# Changing a nanobody against arsenate reductase

The starting design is a 124-residue nanobody (VHH) modelled against arsenate reductase from Alcaligenaceae. All structures and outcomes here are computed predictions, not experimental measurements.

Target sequence: MLEVFLKRHQGKIPRPTIYHNPVCGTSRKVLQILRDYGTDPIVVEYLRDTPSRHTLAGLLAQAGLTPREAIRSKEELYKVLGLDAPEITDEQLLDAMAENAILINRPFVSTQAGTRLCRPAEVVFEIL

Starting nanobody: QVQLVESGGGLVQPGGSLRLSCAASGFTLSDYIMGWFRQDPGKEREFVAALNSALGETAYADSVKGRFTISRDNAKNTLYLQMNNPKPEDTAVYYCARGRKAGTGAGVFSWDYWGQGTQVTVSS

Folding the sequences together gives this model.
């Protein structure tokens, strides 16, 4: 039953996707964990190959995060855009992240088991 | 009609300097969040710097902090990017962009007007 099903689908398990920033220590650590696990991840350098607004909204929903929880508030651009103001809506934050990739916190990882923002890096073990 | 025209690009030696200008017309530059972006062929535009005159805030990409400075001259309605100590990896087409109105939290957070770009080439 389960064993036969798993063997039939063994070669069809999707590769994980990591939304990666190579200059971020956490992002590098998560990528190494994925590789050490033998998963052969798809690496998306999101600063240069930015997910669409639709893709980003999907990542947040799957990870159970609001835009406020997922936006990188440490970025200077966060202050320049005035995004800390209480009247800024979740839709406006999502727009800002989609239009300004530096605001996207990292790394997001999607596997067959789920999607997480892997901060700290060990969160990735929840979806392996 | 809103226009942004970049100038000042060219060939520069590593360790030298170059100042880019972005002349704005059809709006008052200081009323809007303004930014600089750059782009390599076949890649998407990368954020470089932004200025919110109403908040007195600036932002820089990590790759350019301490080397590049965004500023403006309100009398000339012109935005600047001072590029000190450029490196070969700074070679790109540089674009000036207008964001939303400064000083409010409301509005669309897209960059709605772009200049034509000016090429900067840092010799190696």
């Amino acid at each position: 039953m389960l064993e036969v099903f798993l063997k039939r689908h063994q070669g069809k398990i999707p590769r994980p996707t990591i939304y990666h920033n190579p200059v971020c220590g956490t992002s590098r650590k998560v990528l190494q964990i994925l590789r050490d696990y033998g998963t052969d991840p798809i690496v998306v350098e999101y600063l240069r190959d930015t997910p669409s607004r639709h893709t980003l909204a999907g990542l947040l929903a799957q990870a159970g995060l609001t835009p406020r929880e997922a936006i990188r508030s440490k970025e200077e651009l966060y202050k320049v855009l005035g995004l800390d103001a209480p009247e800024i809506t979740d839709e406006q934050l999502l727009d800002a992240m989609a239009e300004n990739a530096i605001l996207i916190n990292r790394p997001f990882v999607s596997t067959q088991a789920g999607t997480r923002l892997c901060r700290p890096a060990e969160v990735v073990f929840e979806i392996l | 009609q809103v226009q942004l025209v970049e100038s000042g690009g060219g060939l520069v030696q590593p360790g030298g300097s170059l100042r880019l200008s972005c002349a704005a017309s059809g709006f008052t530059l200081s009323d809007y969040i303004m930014g600089w972006f750059r782009q390599d062929p076949g890649k998407e535009r990368e954020f470089v710097a932004a200025l919110n005159s109403a908040l007195g805030e600036t932002a820089y990409a990590d790759s350019v902090k301490g080397r590049f400075t965004i500023s403006r001259d309100n009398a000339k309605n012109t935005l600047y990017l001072q590029m000190n100590n450029p490196k070969p990896e700074d070679t790109a087409v540089y674009y000036c962009a207008r964001g939303r109105k400064a000083g409010t939290g409301a509005g669309v957070f897209s960059w709605d007007y772009w200049g034509q770009g000016t090429q900067v080439t840092v010799s190696s």

Numbering runs sequentially along each chain and follows no antibody scheme.

The nanobody's I33, F47, N52, E57 and A59 gather around a target helix carrying E76, L77, K79, V80 and L81. In CDR3, R100 hydrogen-bonds to the backbone of target L81, F109 lies against target L83, I88, Q92 and A96, and S110 touches target E99. W111 and the F109 backbone hydrogen-bond to target N100. The framework adds salt bridges from D40 and E46 to target R48, and from K65 to target E76.

## A50S, L55M and G107S

In CDR2, A50 grazes target L77 and V80, and L55 grazes target K79 and V80. G107 in CDR3 brushes target Q92. Placed in the starting design, these changes shift predicted binding very unfavorably. The mutant has no reliable placement on the target, so the loss cannot be traced to a contact or a single change.

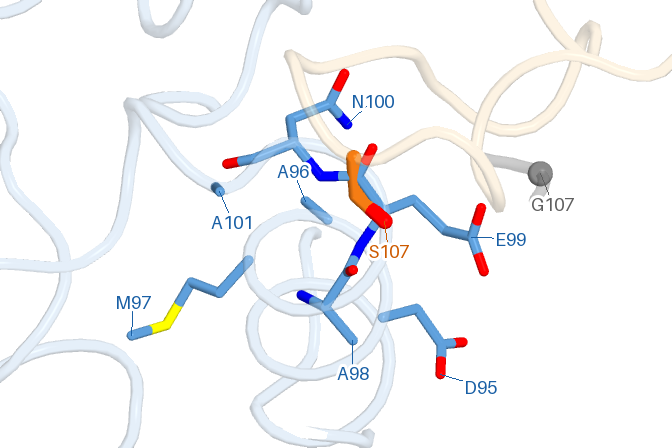
G107S, laid onto the earlier pose near target D95, A96, E99 and N100, with the old side chain gray, the new one orange and target residues blue. Here and below, any dashes link polar atoms that lie close in one sampled model; the text follows the consensus of the predictions, so the two can differ.

## R100V

R100 in CDR3 hydrogen-bonds to the backbone of target L81. With valine here, predicted binding goes up. V100 makes no lasting target contact, so the contacts do not explain the gain. R100V is carried forward into the best design so far.

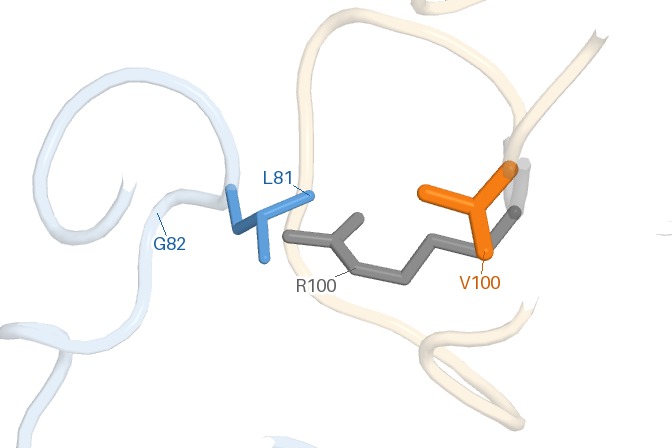
R100V beside target L81 and G82.

## N52H

N52 in CDR2 hydrogen-bonds to the backbone of target V80. Predicted binding by the N52H mutant trails that of the best design so far. H52 rests against V80 without that bond, and nanobody F109 gains contact with target L81. The ring may suit this spot less well than a compact amide. N52 stays.

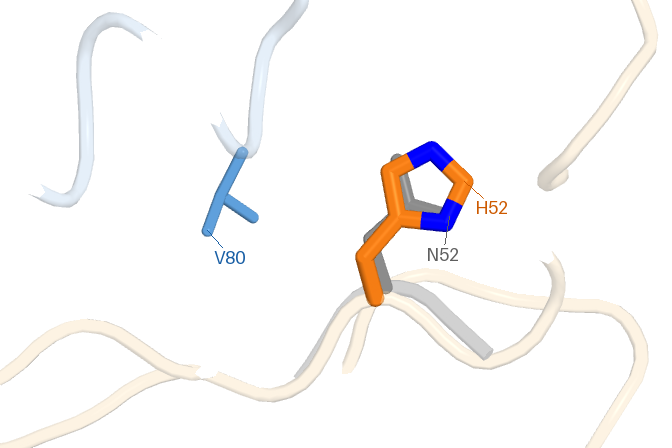
N52H beside target V80.

## F109L

F109 in CDR3 covers target L83, Q92 and A96, and its backbone bonds to target N100. Against the best design so far, F109L is at a large predicted disadvantage. No dependable pose emerges. Leucine is also hydrophobic, but probably cannot cover this patch as the flat ring does. F109 stays.

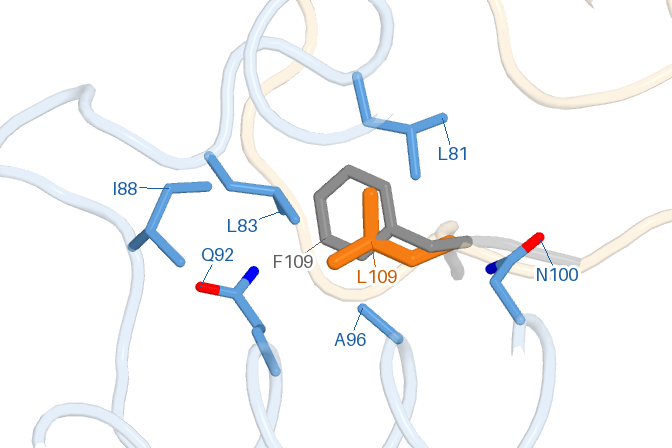
F109L among target L81, L83, I88, Q92, A96 and N100.

## N52F

Phenylalanine replaces the N52 amide that bonds to the backbone of target V80. Placed in the best design so far, it shifts predicted binding sharply for the worse. The mutant's pose is uncertain. A bulky ring with no hydrogen-bonding group plausibly fits even less well than histidine, and the change is dropped.

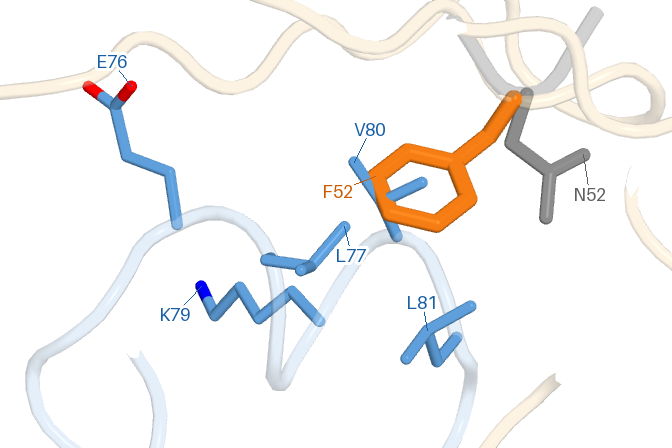
N52F, laid onto the earlier pose beside target E76, L77, K79, V80 and L81.

## E57A, A102S and W111N

E57 in CDR2 leans on target V80. In CDR3, A102 has no persistent contact, and W111 hydrogen-bonds to target N100. With all three changed, predicted binding goes far down. The mutant settles into no trustworthy pose. Shrinking two contacting side chains may be the cause, though neither is tested alone. None is kept.

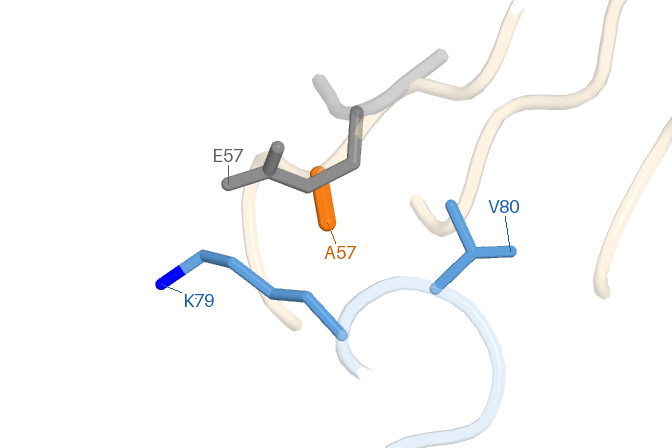
E57A beside target K79 and V80.

## A50S, L51P and T58R

In CDR2, A50 skims target L77 and V80, L51 has no regular contact, and T58 skims target E76 and V80. This mutant's predicted binding falls short of the best design so far.

The pose moves. S50 touches target V80 and bonds to its backbone, and nanobody F47 and W111 also reach V80, while P51 and R58 hold no contact. Nanobody I33 loses V80, and D40 and E44 lose their bonds to target R48. Those losses seem to outweigh the gains, and the changes are dropped.

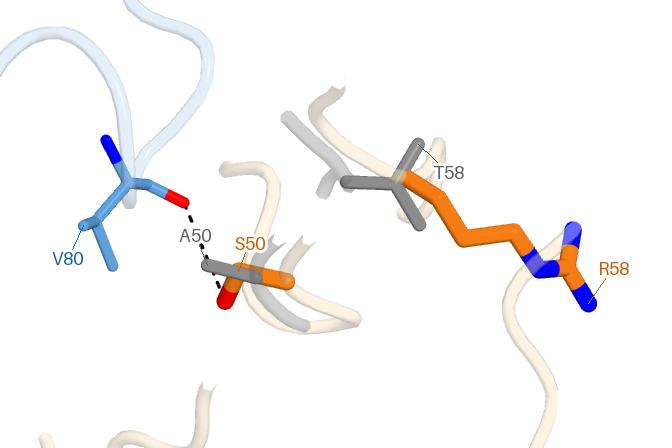
A50S and T58R near target V80, with the old binder laid onto the new pose.

## L51T, N52L and F109D

L51 makes no stable contact, N52 bonds to the backbone of target V80, and F109 covers target L83, Q92 and A96. In predicted binding, the advantage goes heavily to the best design so far, which stands. The mutant cannot be placed with confidence. Leucine lacks the amide, and aspartate brings charge to a largely nonpolar patch, but their effects cannot be separated.

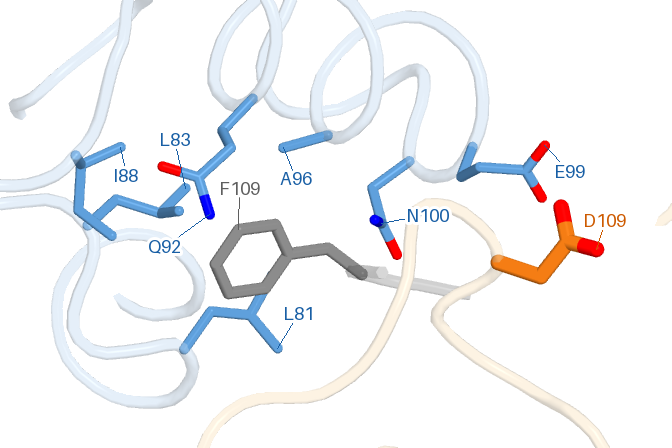
F109D, laid onto the earlier pose near target L81, L83, Q92, A96 and N100.

## I33V, F109L and S110N

I33 in CDR1 touches target V80 and L81, F109 covers the patch around target L83, and S110 touches target E99. Together the changes shift modelled binding strongly downward.

V33 keeps only V80, and N110 still touches E99. L109 keeps target L83 and Q92 but loses A96 and the backbone bond to N100. Thinner hydrophobic packing is a likely reason, consistent with F109L alone. None is carried forward.

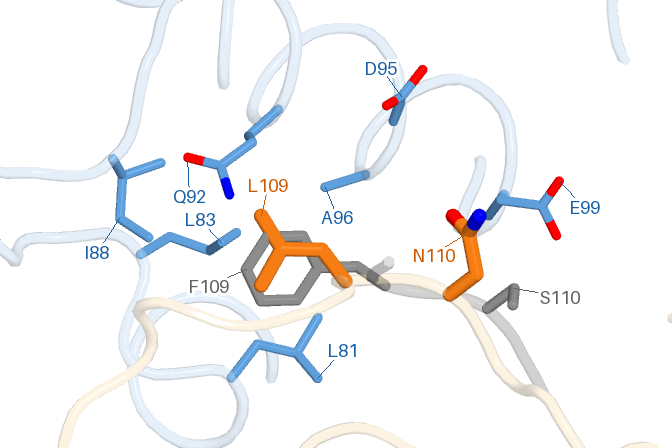
F109L and S110N near target L83, Q92, A96 and E99.

## S110T

S110 in CDR3 rests against target E99. With threonine, predicted binding goes down. T110 adds a hydrogen bond to E99, but the neighboring F109 backbone loses its bond to target N100. The branched side chain may nudge the loop, trading a better bond for a poorer one. S110 stays.

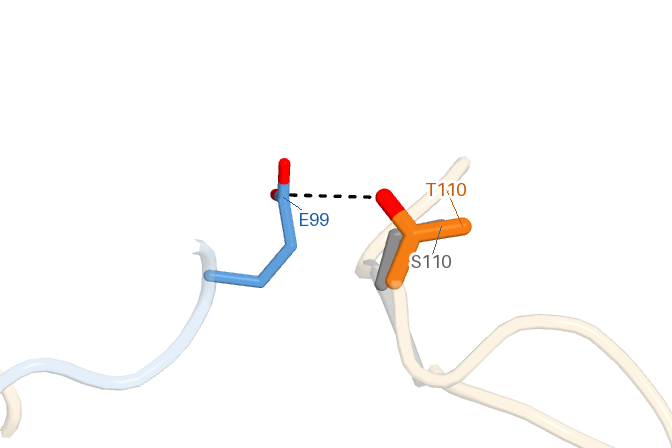
S110T beside target E99.

## E57Y, A59N and S110Y

E57 touches target V80, A59 in CDR2 nestles against target E76, L77 and V80, and S110 meets target E99. The mutant's predicted binding lags far behind the best design so far. Its placement is unresolved. All three side chains grow, so crowding is plausible, though no one change can be blamed. All are dropped.

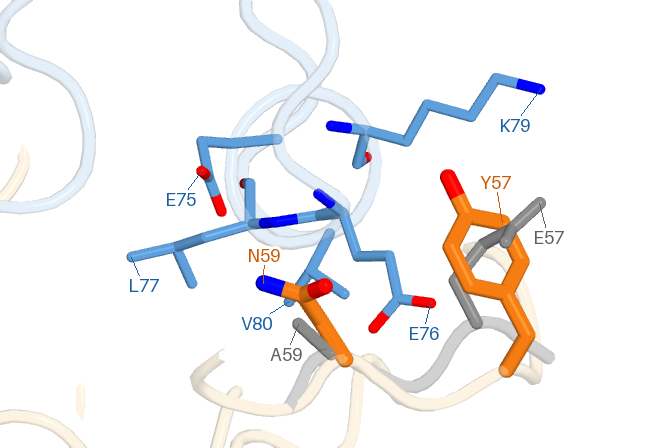
A59N and E57Y, laid onto the earlier pose beside target E76, L77, K79 and V80.

## T58I, G107R and F109S

T58 lightly touches target E76 and V80, and G107 brushes target Q92. F109 covers target L83, Q92 and A96 and bonds to N100 through its backbone. Against the best design so far, the predicted advantage goes to the mutant, and all three changes are carried forward.

I58 remains peripheral, R107 lies against target L81, and S109 only grazes target E99. Nanobody K43 gains target D49, while N52 loses its hydrogen bond and S110 loses E99. Arginine's long chain may partly make up for the missing ring, though no change is isolated.

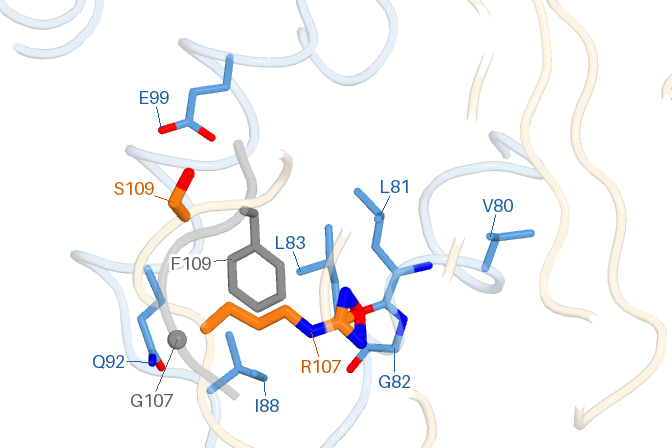
F109S and G107R near target L81, L83, I88, Q92 and E99.

## E57A, I58T and R107G

E57 now touches target K79, I58 skims target E76 and V80, and R107 rests on target L81. Placed in the best design so far, these changes shift predicted binding steeply downward.

A57 touches target V80, T58 stays marginal, and G107 loses contact, although nanobody N52 regains its bond to V80. With neither R107 nor F109, CDR3 probably grips too little, but E57A and I58T may also contribute. None is kept.

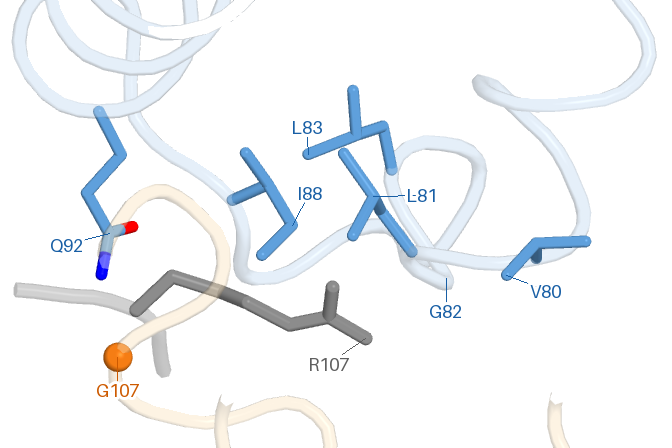
R107G near target V80, L81, L83, I88 and Q92.

## A54V, V100R and S109F

A54 in CDR2 and V100 in CDR3 hold no target contact, and S109 just reaches target E99. With these changes, predicted binding goes up, and the mutant becomes the best design so far.

V54 makes no steady contact, and R100 bonds to the target L81 backbone again. F109 covers target L81, L83, Q92 and A96 and recovers its backbone bond to N100. Nanobody R107 gains target Q92 and S110 regains E99, while E44 loses target T50. A fuller CDR3 interface is the likely reason, though the credit cannot be divided.

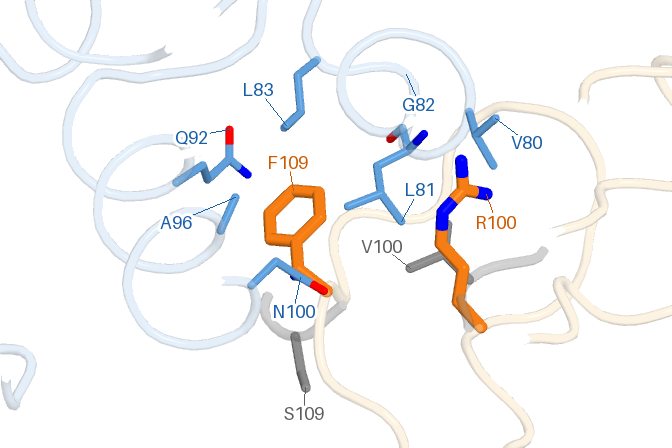
S109F and V100R near target L81, L83, Q92, A96 and N100.

## N52Q

N52 now only brushes target V80. Predicted binding by the N52Q mutant resembles that of the best design so far. Q52 brushes V80 too. With no hydrogen bond to lose here, a longer flexible amide seems tolerated. N52 stays.

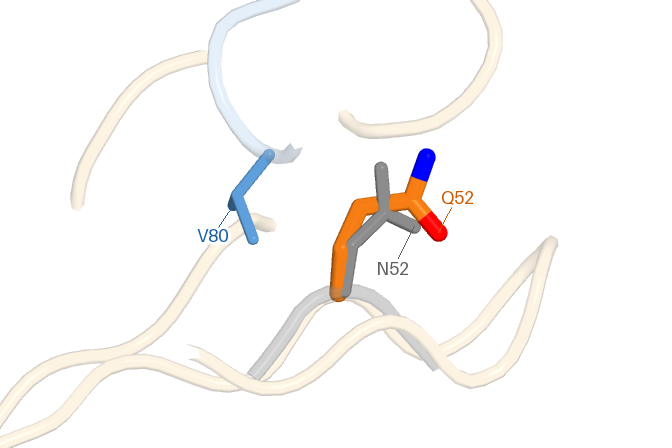
N52Q beside target V80.

## The final design

The overall best is the mutant made with A54V, V100R and S109F. Since positions 100 and 109 have reverted, it differs from the start only by A54V, T58I and G107R. Its modelled interface is confident, and its predicted binding is far better than the start's.

Final nanobody: QVQLVESGGGLVQPGGSLRLSCAASGFTLSDYIMGWFRQDPGKEREFVAALNSVLGEIAYADSVKGRFTISRDNAKNTLYLQMNNPKPEDTAVYYCARGRKAGTGARVFSWDYWGQGTQVTVSS

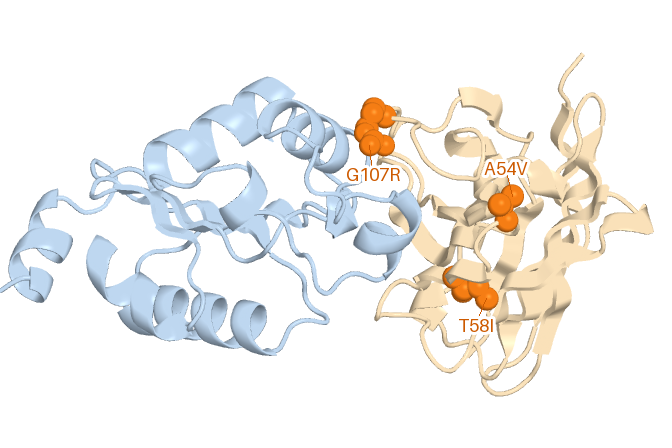
The whole final complex, with the target pale blue, the binder pale orange and side chains that differ from the start as orange spheres.

## What the target wants

The predictions favor a CDR3 that covers the target's L81, L83, I88, Q92 and A96. Phenylalanine suits nanobody position 109, alongside a long, positive R107 that finally touches target I88 and Q92 and forms a salt bridge with E87. Serine at 109 appears in an improved design only with R107 and I58. They also favor a small S110, with W111 and the F109 backbone bonding to target N100. The case for R100 is mixed, since valine alone improves the starting prediction.

Along the target's E76–L81 helix, the favored design keeps hydrophobic I33 and F47, a small A59, E57 against target K79 and V80, and an amide at 52. Its framework charges complement the target: D40 and E46 pair with R48, K43 with D49, and K65 with E76.

The predictions argue against rings at 52, leucine at 109 and threonine at 110, and against gaining a hydrogen bond at the cost of established contacts.